User: What surface does this nanobody cover on its target, a MerR HTH family regulatory protein from Bacteroidota?
Target: MDTSKNISVAQCCTYYKIETTFVQSLNDYGLITLTQTEEEYFIDYDQLADLERFVHLHYDMDINLEGIEAITHLLNRVHDLQHEVKQLRRELGHGK
Starting nanobody: EVQLVESGGGLVQAGGSLRLSCVASGIDIDDAALAWYRQPPGNERDWVATILLEVTFYADSVKGRFTVSRDNAKNTLYLQMNSLEPEDTATYYCWDLMEKIWGQGTLVTVSS

Predicted starting complex, target first:
């Protein structure tokens, strides 16, 4: 028995008022990982905050899946660069 | 401590203006994705506006009346609300999409 907390895709779609096909597409793009038990698909609870971001981008802002993938990639890239800048500034503070 | 703190809410007459602030502490607000939401009394939370990097997006109900801006030097996100209507009455929240955190909210009441 899996001890991880999760929610079925069907319940998730009802709660967020979204389409099952959208969640499947997120999985196809690798943005969300689904697990299957007995012919039903599930999402781990630790992914729900990411799902909320994708729901916002798609249903509030009318961005398609290709756009969400590109935006997610670019935002992660910006985050990584900001981390690198902070690291370099710390090294300059030690570089005397 | 990481948190977002909204302020600037209050009572205002219809047709008036307010500027809301969302001050970040414990993180840099120069992150790439920030949003404003609002929750009218007794209703669900509604999207107001989002800024992705330098590009701004608005819900149809606020276009032309509300403006989002960011001042990275002050670690602050702003919402300038003009031509306020009673329907704009709500608690306003800011949200950092990348850090996945919400503020505690600031109440705006627009009287007729």
């Amino acid at each position: 028995m899996d001890t991880s907390k999760n929610i079925s895709v069907a319940q998730c779609c009802t709660y967020y008022k979204i389409e099952t096909t959208f969640v499947q597409s997120l999985n196809d793009y690798g943005l969300i990982t689904l697990t299957q038990t007995e012919e039903e698909y599930f999402i781990d609870y630790d992914q729900l905050a990411d799902l909320e971001r994708f729901v916002h981008l798609h249903y509030d802002m009318d961005i398609n899946l290709e756009g969400i993938e590109a935006i997610t990639h670019l935002l992660n890239r910006v985050h990584d660069l900001q981390h690198e800048v902070k690291q370099l500034r710390r090294e300059l503070g030690h570089g005397k | 401590e990481v948190q977002l703190v909204e302020s600037g809410g209050g009572l205002v007459q219809a047709g008036g203006s307010l500027r809301l602030s969302c001050v970040a502490s414990g993180i840099d607000i120069d992150d790439a994705a920030l949003a404003w939401y609002r929750q009218p009394p007794g209703n669900e939370r509604d999207w107001v506006a989002t800024i992705l990097l330098e590009v701004t997006f608005y819900a149809d109900s606020v276009k032309g009346r509300f403006t989002v801006s960011r001042d990275n030097a002050k670690n602050t996100l702003y919402l300038q609300m003009n031509s306020l209507e009673p329907e704009d009455t709500a608690t306003y929240y800011c949200w950092d999409l990348m850090e996945k955190i919400w503020g505690q909210g600031t109440l705006v009441t627009v009287s007729s």

Model: A mostly helical one. Numbering each chain sequentially, it includes the target's hydrophobic M61 and L75, polar H56, and charged R53, D60 and K86. All structures and outcomes here are computed, with no experimental confirmation.

User: Does the first candidate, A32L with M98Y, hold the target more firmly than the starting design?

Model: Yes, more firmly, by prediction. Both old residues touch only the target's L75. In CDR1, leucine also reaches target V78 and H79; in CDR3, tyrosine adds packing against target N76 and H79 and hydrogen-bonds to N76. Fuller coverage of this helix probably helps, though the replacements share the credit. This becomes the incumbent.

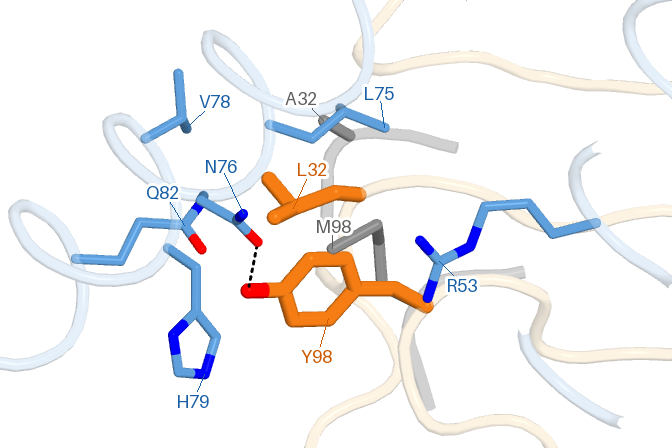
A32L and M98Y near target L75, N76, V78 and H79, with old side chains gray, new ones orange and target residues blue. In every panel, a dashed line is a polar contact in that particular model; only those that persist from model to model count as bonds in the text.

User: How is binding affected by D30E with W95F?

Model: Very negatively, in the prediction. The binder's W95 rests against target E52, R53 and H56, contacts the smaller phenylalanine cannot sustain. Glutamate also loses the salt bridge from binder D30 to target K86.

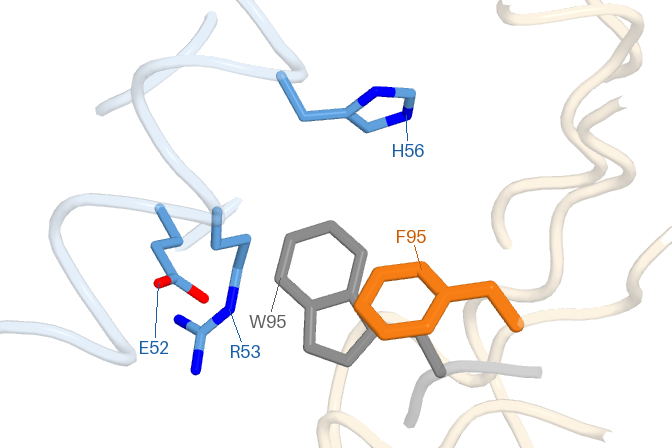
W95F beside target E52, R53 and H56.

User: What is the expected effect of D30E alone?

Model: It is expected to diminish binding. The charge is unchanged, but the longer side chain finds no stable partner. The milder loss suggests that W95F does additional harm in the previous candidate.

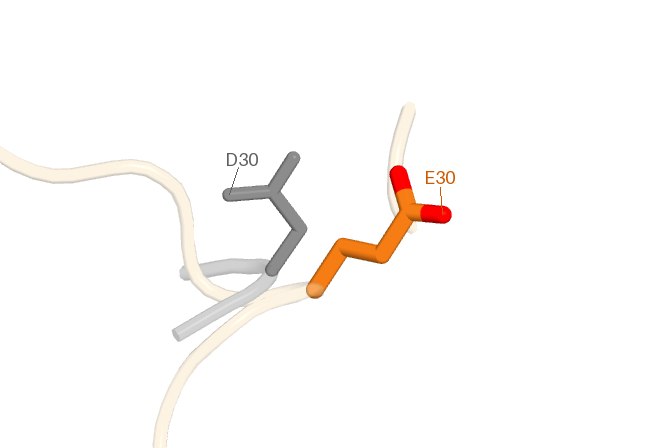
D30E, with the old binder laid onto the new pose and no target residue close enough to draw.

User: Do D30L and Y98H give a firmer hold than the incumbent?

Model: No, a much weaker one is predicted. Leucine cannot form a salt bridge, although its backbone hydrogen-bonds to target Q82. Histidine keeps target L75 and H79 but loses both the packing and the hydrogen bond with N76.

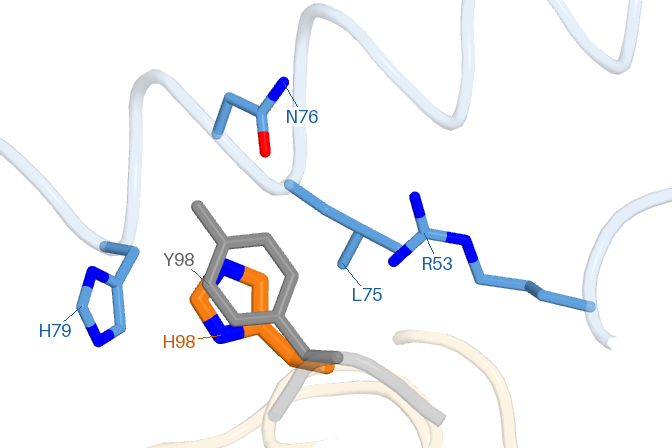
Y98H near target L75, N76 and H79.

User: What do E54G and T56I do to binding?

Model: They improve it in the prediction, making this the incumbent. Neither CDR2 position holds a contact before or after, so the effect seems indirect. The loop may settle differently, since binder L52 gains target L57 and I71. Binder A33 also gains target L75, while binder D30 loses its salt bridge, which is therefore apparently dispensable.

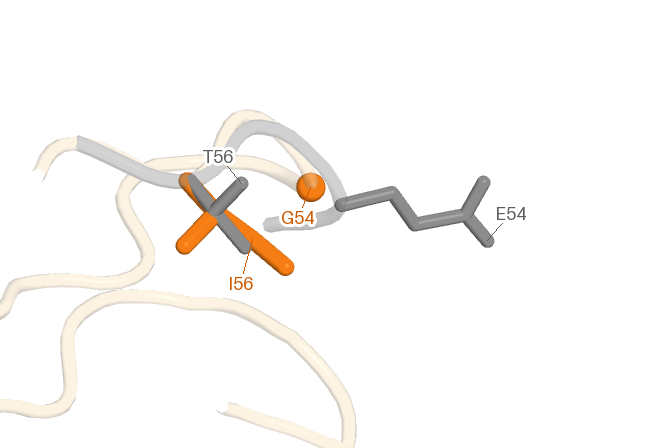
E54G and T56I, with no target residue close enough to draw.

User: Briefly, what should I expect from L53T with L97G?

Model: Greatly diminished predicted binding, with no reliable placement of the nanobody. In the incumbent, binder L53 meets target L74 and L75, and binder L97 lies against target R53 and H56. Both replacements remove hydrophobic bulk, but their effects cannot be separated.

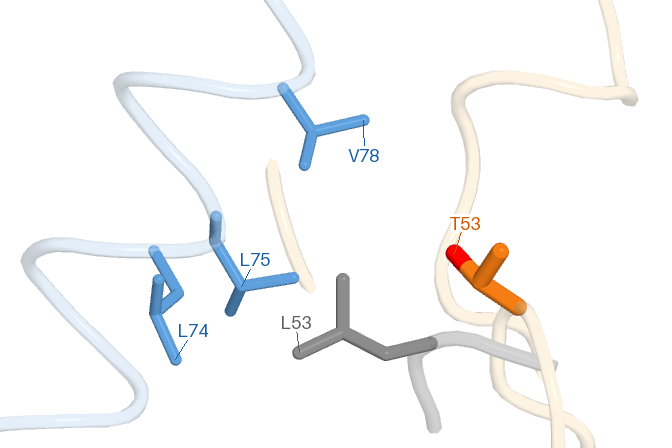
L53T laid onto the earlier design's pose, near target L74, L75 and V78.

User: Is the target held more firmly with W95S and Y98D?

Model: No, far less firmly, as modelled. Serine loses all the tryptophan's contacts. Aspartate forms a salt bridge with target R53 and a hydrogen bond with H79, but gives up L75 and N76. The new polar links apparently cannot replace two aromatic rings.

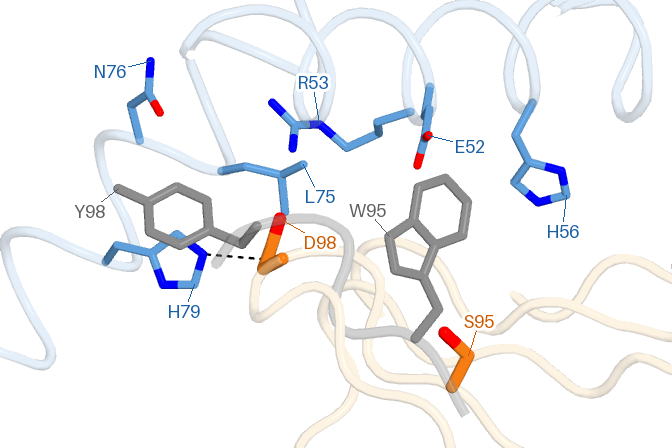
W95S and Y98D near target E52, R53, H56, L75, N76 and H79.

User: How does binding respond to L53F with E99D?

Model: It hardly changes in the prediction, so the incumbent stays. Phenylalanine keeps target L74 and L75 and adds I71, but binder L32 and L52 lose some packing, perhaps cancelling the gain. Binder position 99 merely goes from grazing target H79 to no lasting contact.

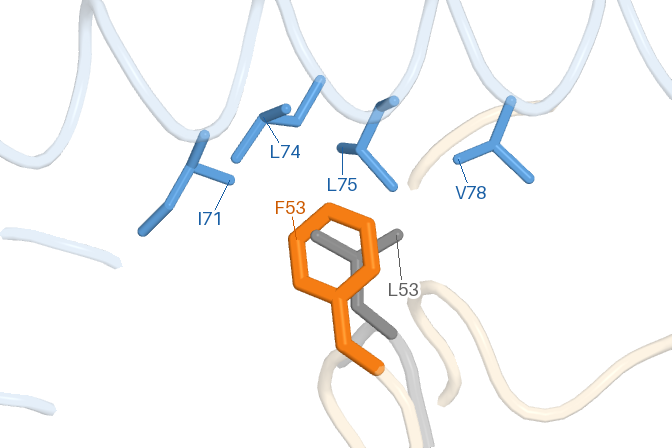
L53F beside target I71, L74, L75 and V78.

User: What is the expected effect of F57W with Y98R?

Model: A large expected loss of binding. Tryptophan meets target M61 just as phenylalanine does, while arginine retains only L75 of the tyrosine's partners. Binder L32 also loses target L75 and V78. Arginine is the likelier cause, though it is not isolated.

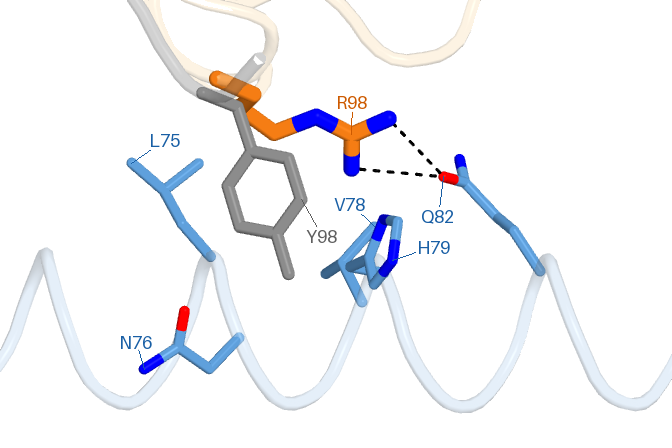
Y98R near target L75, N76 and H79.

User: Do L32I and L97Y tighten the hold?

Model: No, it is predicted to be much looser. Isoleucine, branched nearer the backbone, loses all of leucine's contacts with target L75, V78 and H79. Tyrosine reaches target L75 and still touches R53, but loses H56 and the backbone hydrogen bond to R53.

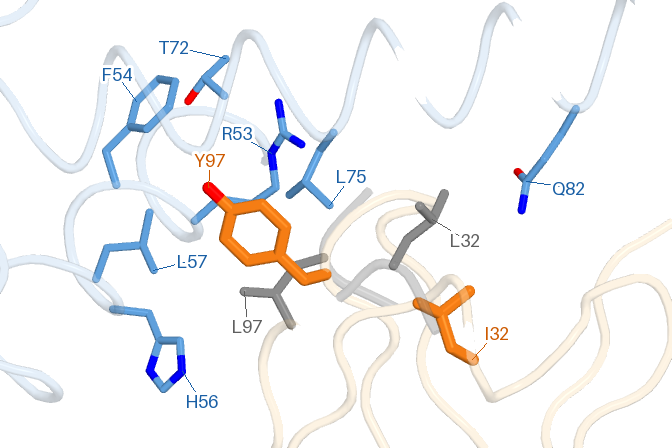
L32I and L97Y near target R53, H56 and L75.

User: How is binding affected by L32A with K100H?

Model: It isn't, really, by prediction, and the incumbent remains. Alanine loses the leucine's packing. In CDR3, K100 forms a salt bridge with target D50 but sits near the like-charged target R53; histidine hydrogen-bonds to both. A loss and a gain may be cancelling.

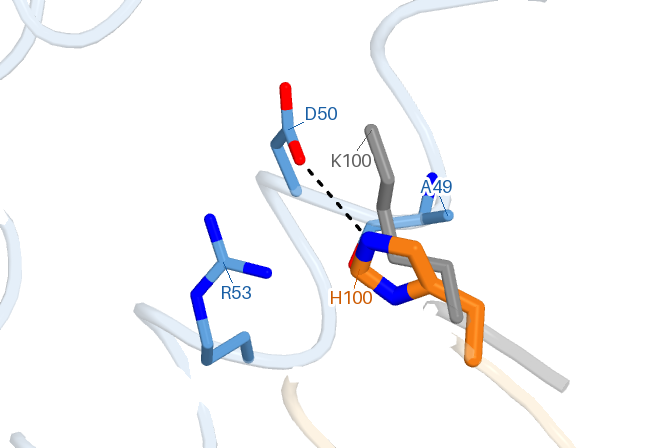
K100H beside target A49, D50 and R53.

User: What should I expect from L32A with L53F?

Model: Diminished predicted binding. Phenylalanine spreads across target I71, L74, L75 and V78, but alanine again loses contact. Since the earlier L53F candidate is about neutral, the missing leucine at binder position 32 probably matters more.

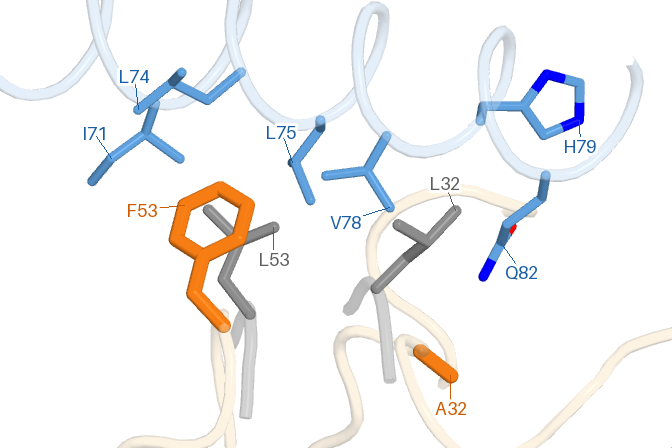
L32A and L53F near target I71, L74, L75, V78 and H79.

User: Does D31G with T50G leave the target more firmly bound?

Model: No, much less firmly, in the prediction. Binder D31 only brushes target Q82, whereas binder T50 hydrogen-bonds to target H56 and nestles against H56 and M61. Neither glycine keeps a contact. Losing threonine looks costlier, though added backbone flexibility could contribute.

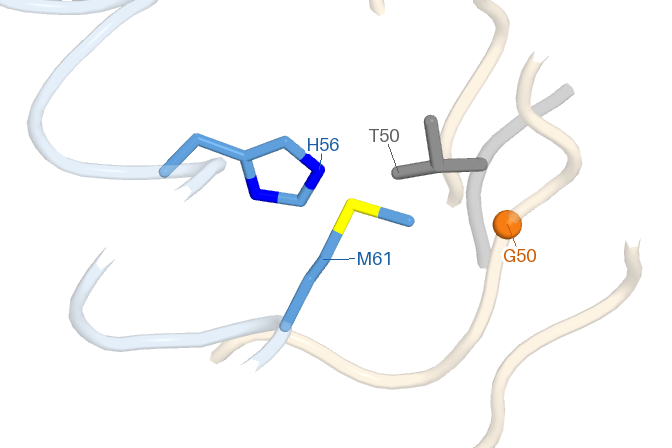
T50G beside target H56 and M61.

User: What does K100G do to binding?

Model: It has a positive predicted effect, and this becomes the incumbent. Glycine gives up the salt bridge with target D50 and scarcely reaches A49, but removes the positive charge near target R53. The backbone of binder Y98 now hydrogen-bonds to that arginine. Relieved repulsion or a freer loop could explain the gain.

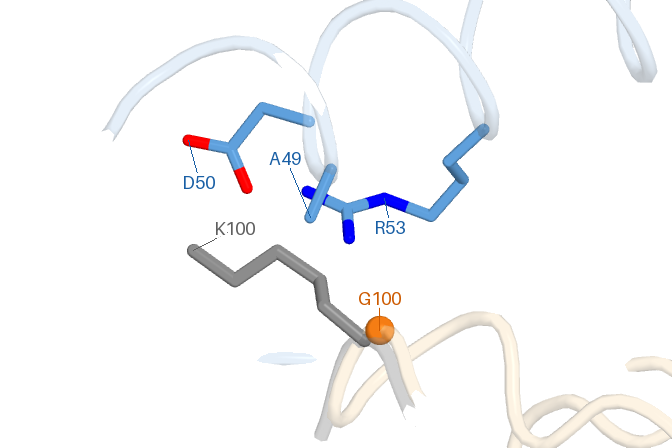
K100G near target A49, D50 and R53.

User: What is the expected effect of Y98M with G100K?

Model: They are expected to diminish binding greatly. Both restore starting residues. Lysine regains target D50 but again approaches R53, while methionine loses the hydrogen bonds to target N76 and R53. Undoing K100G probably explains part of the drop, and losing tyrosine may add to it.

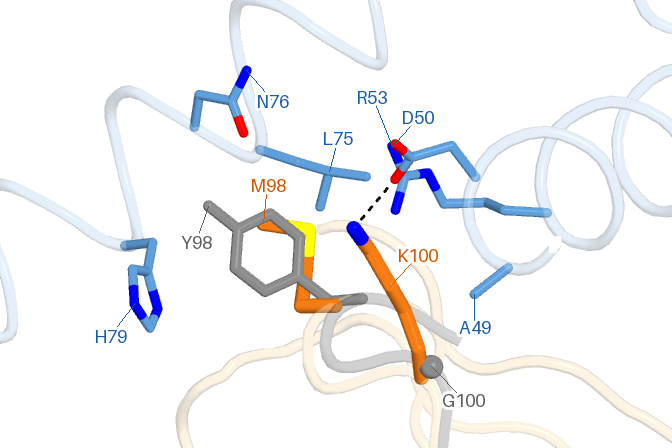
Y98M and G100K near target D50, R53, L75, N76 and H79.

User: Does E99R hold the target more firmly than the incumbent?

Model: No, about as firmly, by prediction, so it is not kept. Both side chains only skim target H79, which may be why reversing the charge matters so little.

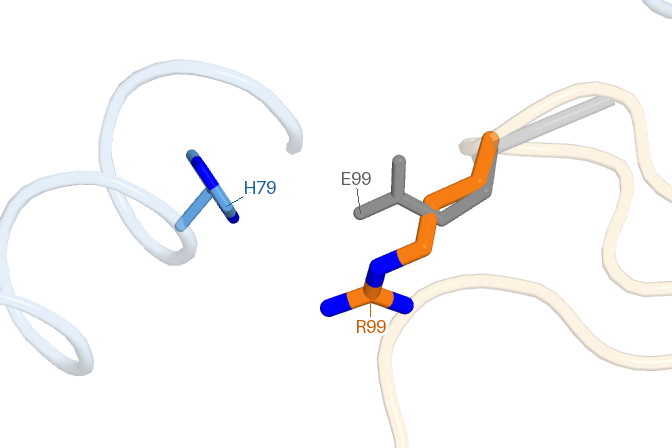
E99R near target H79.

User: How is binding affected by L97A?

Model: Hardly at all, as modelled, so leucine stays. Alanine preserves both the packing against target R53 and the backbone hydrogen bond to it. In this incumbent, the position seems to need little side chain.

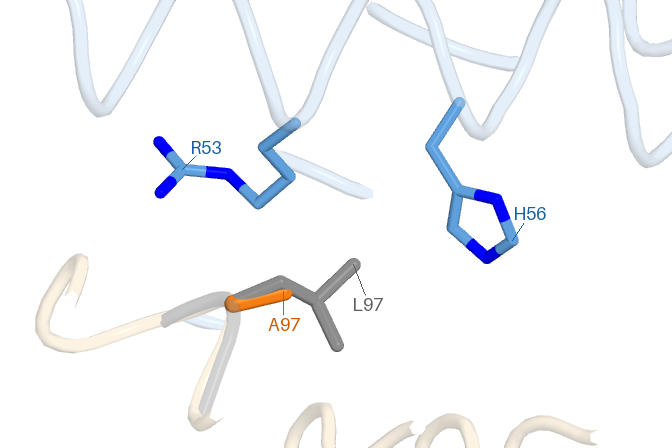
L97A beside target R53 and H56.

User: What should I expect from L97I with G100F?

Model: Weaker predicted binding. Isoleucine keeps leucine's contacts, and phenylalanine adds packing against target A49 and E52. However, binder W95 loses target R53, and binder W102 loses its hydrogen bond to target E52. The new ring may disturb its neighbors.

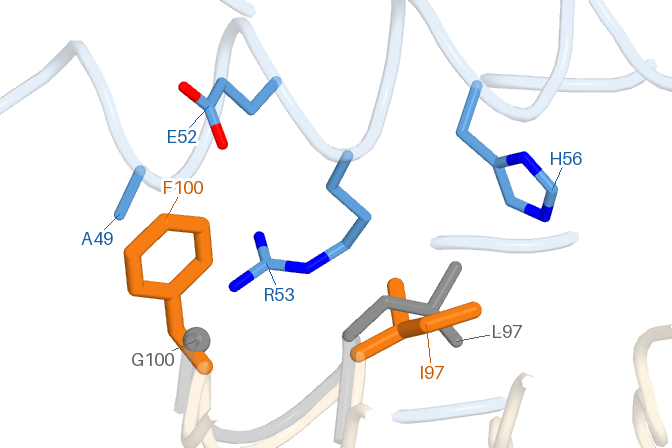
L97I and G100F near target A49, E52, R53 and H56.

User: Do L52V and Y98V give a firmer hold?

Model: No, a far weaker one is predicted. At binder position 52, valine keeps target L75 but loses L57 and I71. At 98, it loses all the tyrosine's packing and hydrogen bonds, only grazing target R53. Both valines seem too short.

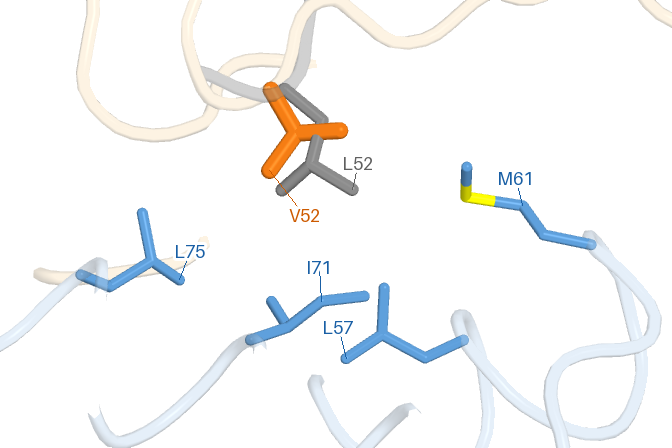
L52V near target L57, I71 and L75.

User: Which design is best overall?

Model: The incumbent carrying A32L, E54G, T56I, M98Y and K100G. It is predicted to bind far better than the start, with a confidently modelled interface.
Final nanobody: EVQLVESGGGLVQAGGSLRLSCVASGIDIDDLALAWYRQPPGNERDWVATILLGVIFYADSVKGRFTVSRDNAKNTLYLQMNSLEPEDTATYYCWDLYEGIWGQGTLVTVSS

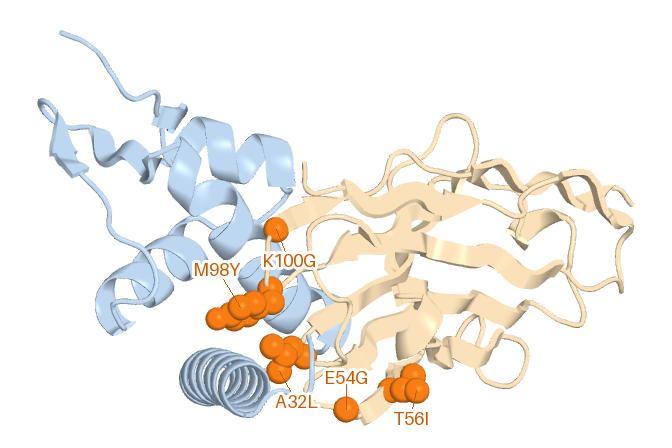
The final complex, with the target pale blue, the binder pale orange and side chains that differ from the start as orange spheres.

User: What does this target want from a binder?

Model: The predictions favor hydrophobic coverage around target L75, supplied by leucines at binder positions 32, 52 and 53; phenylalanine seems tolerated at 53. At binder 98 they favor tyrosine, which combines packing with a hydrogen bond to target N76.

Around target H56 and M61, they favor keeping the binder's broad W95 and hydrogen-bonding T50, supported by Y37, W47 and F57. Binder D28 and E44 pair with target K86 and K17 at the edges, though they are never varied.

Away from direct contact, the favored binder residues are aspartate over glutamate at 30, and glycine at 54 together with isoleucine at 56. Binder 97 accepts alanine, which keeps the backbone bond to target R53; 99 accepts either charge; and 100 does best as glycine.

The predictions argue against lysine, and possibly a bulky ring, at binder 100, and against shrinking the hydrophobic anchors or trading them for charged side chains. Most evidence for those anchors comes from paired replacements, so their individual contributions remain inferences.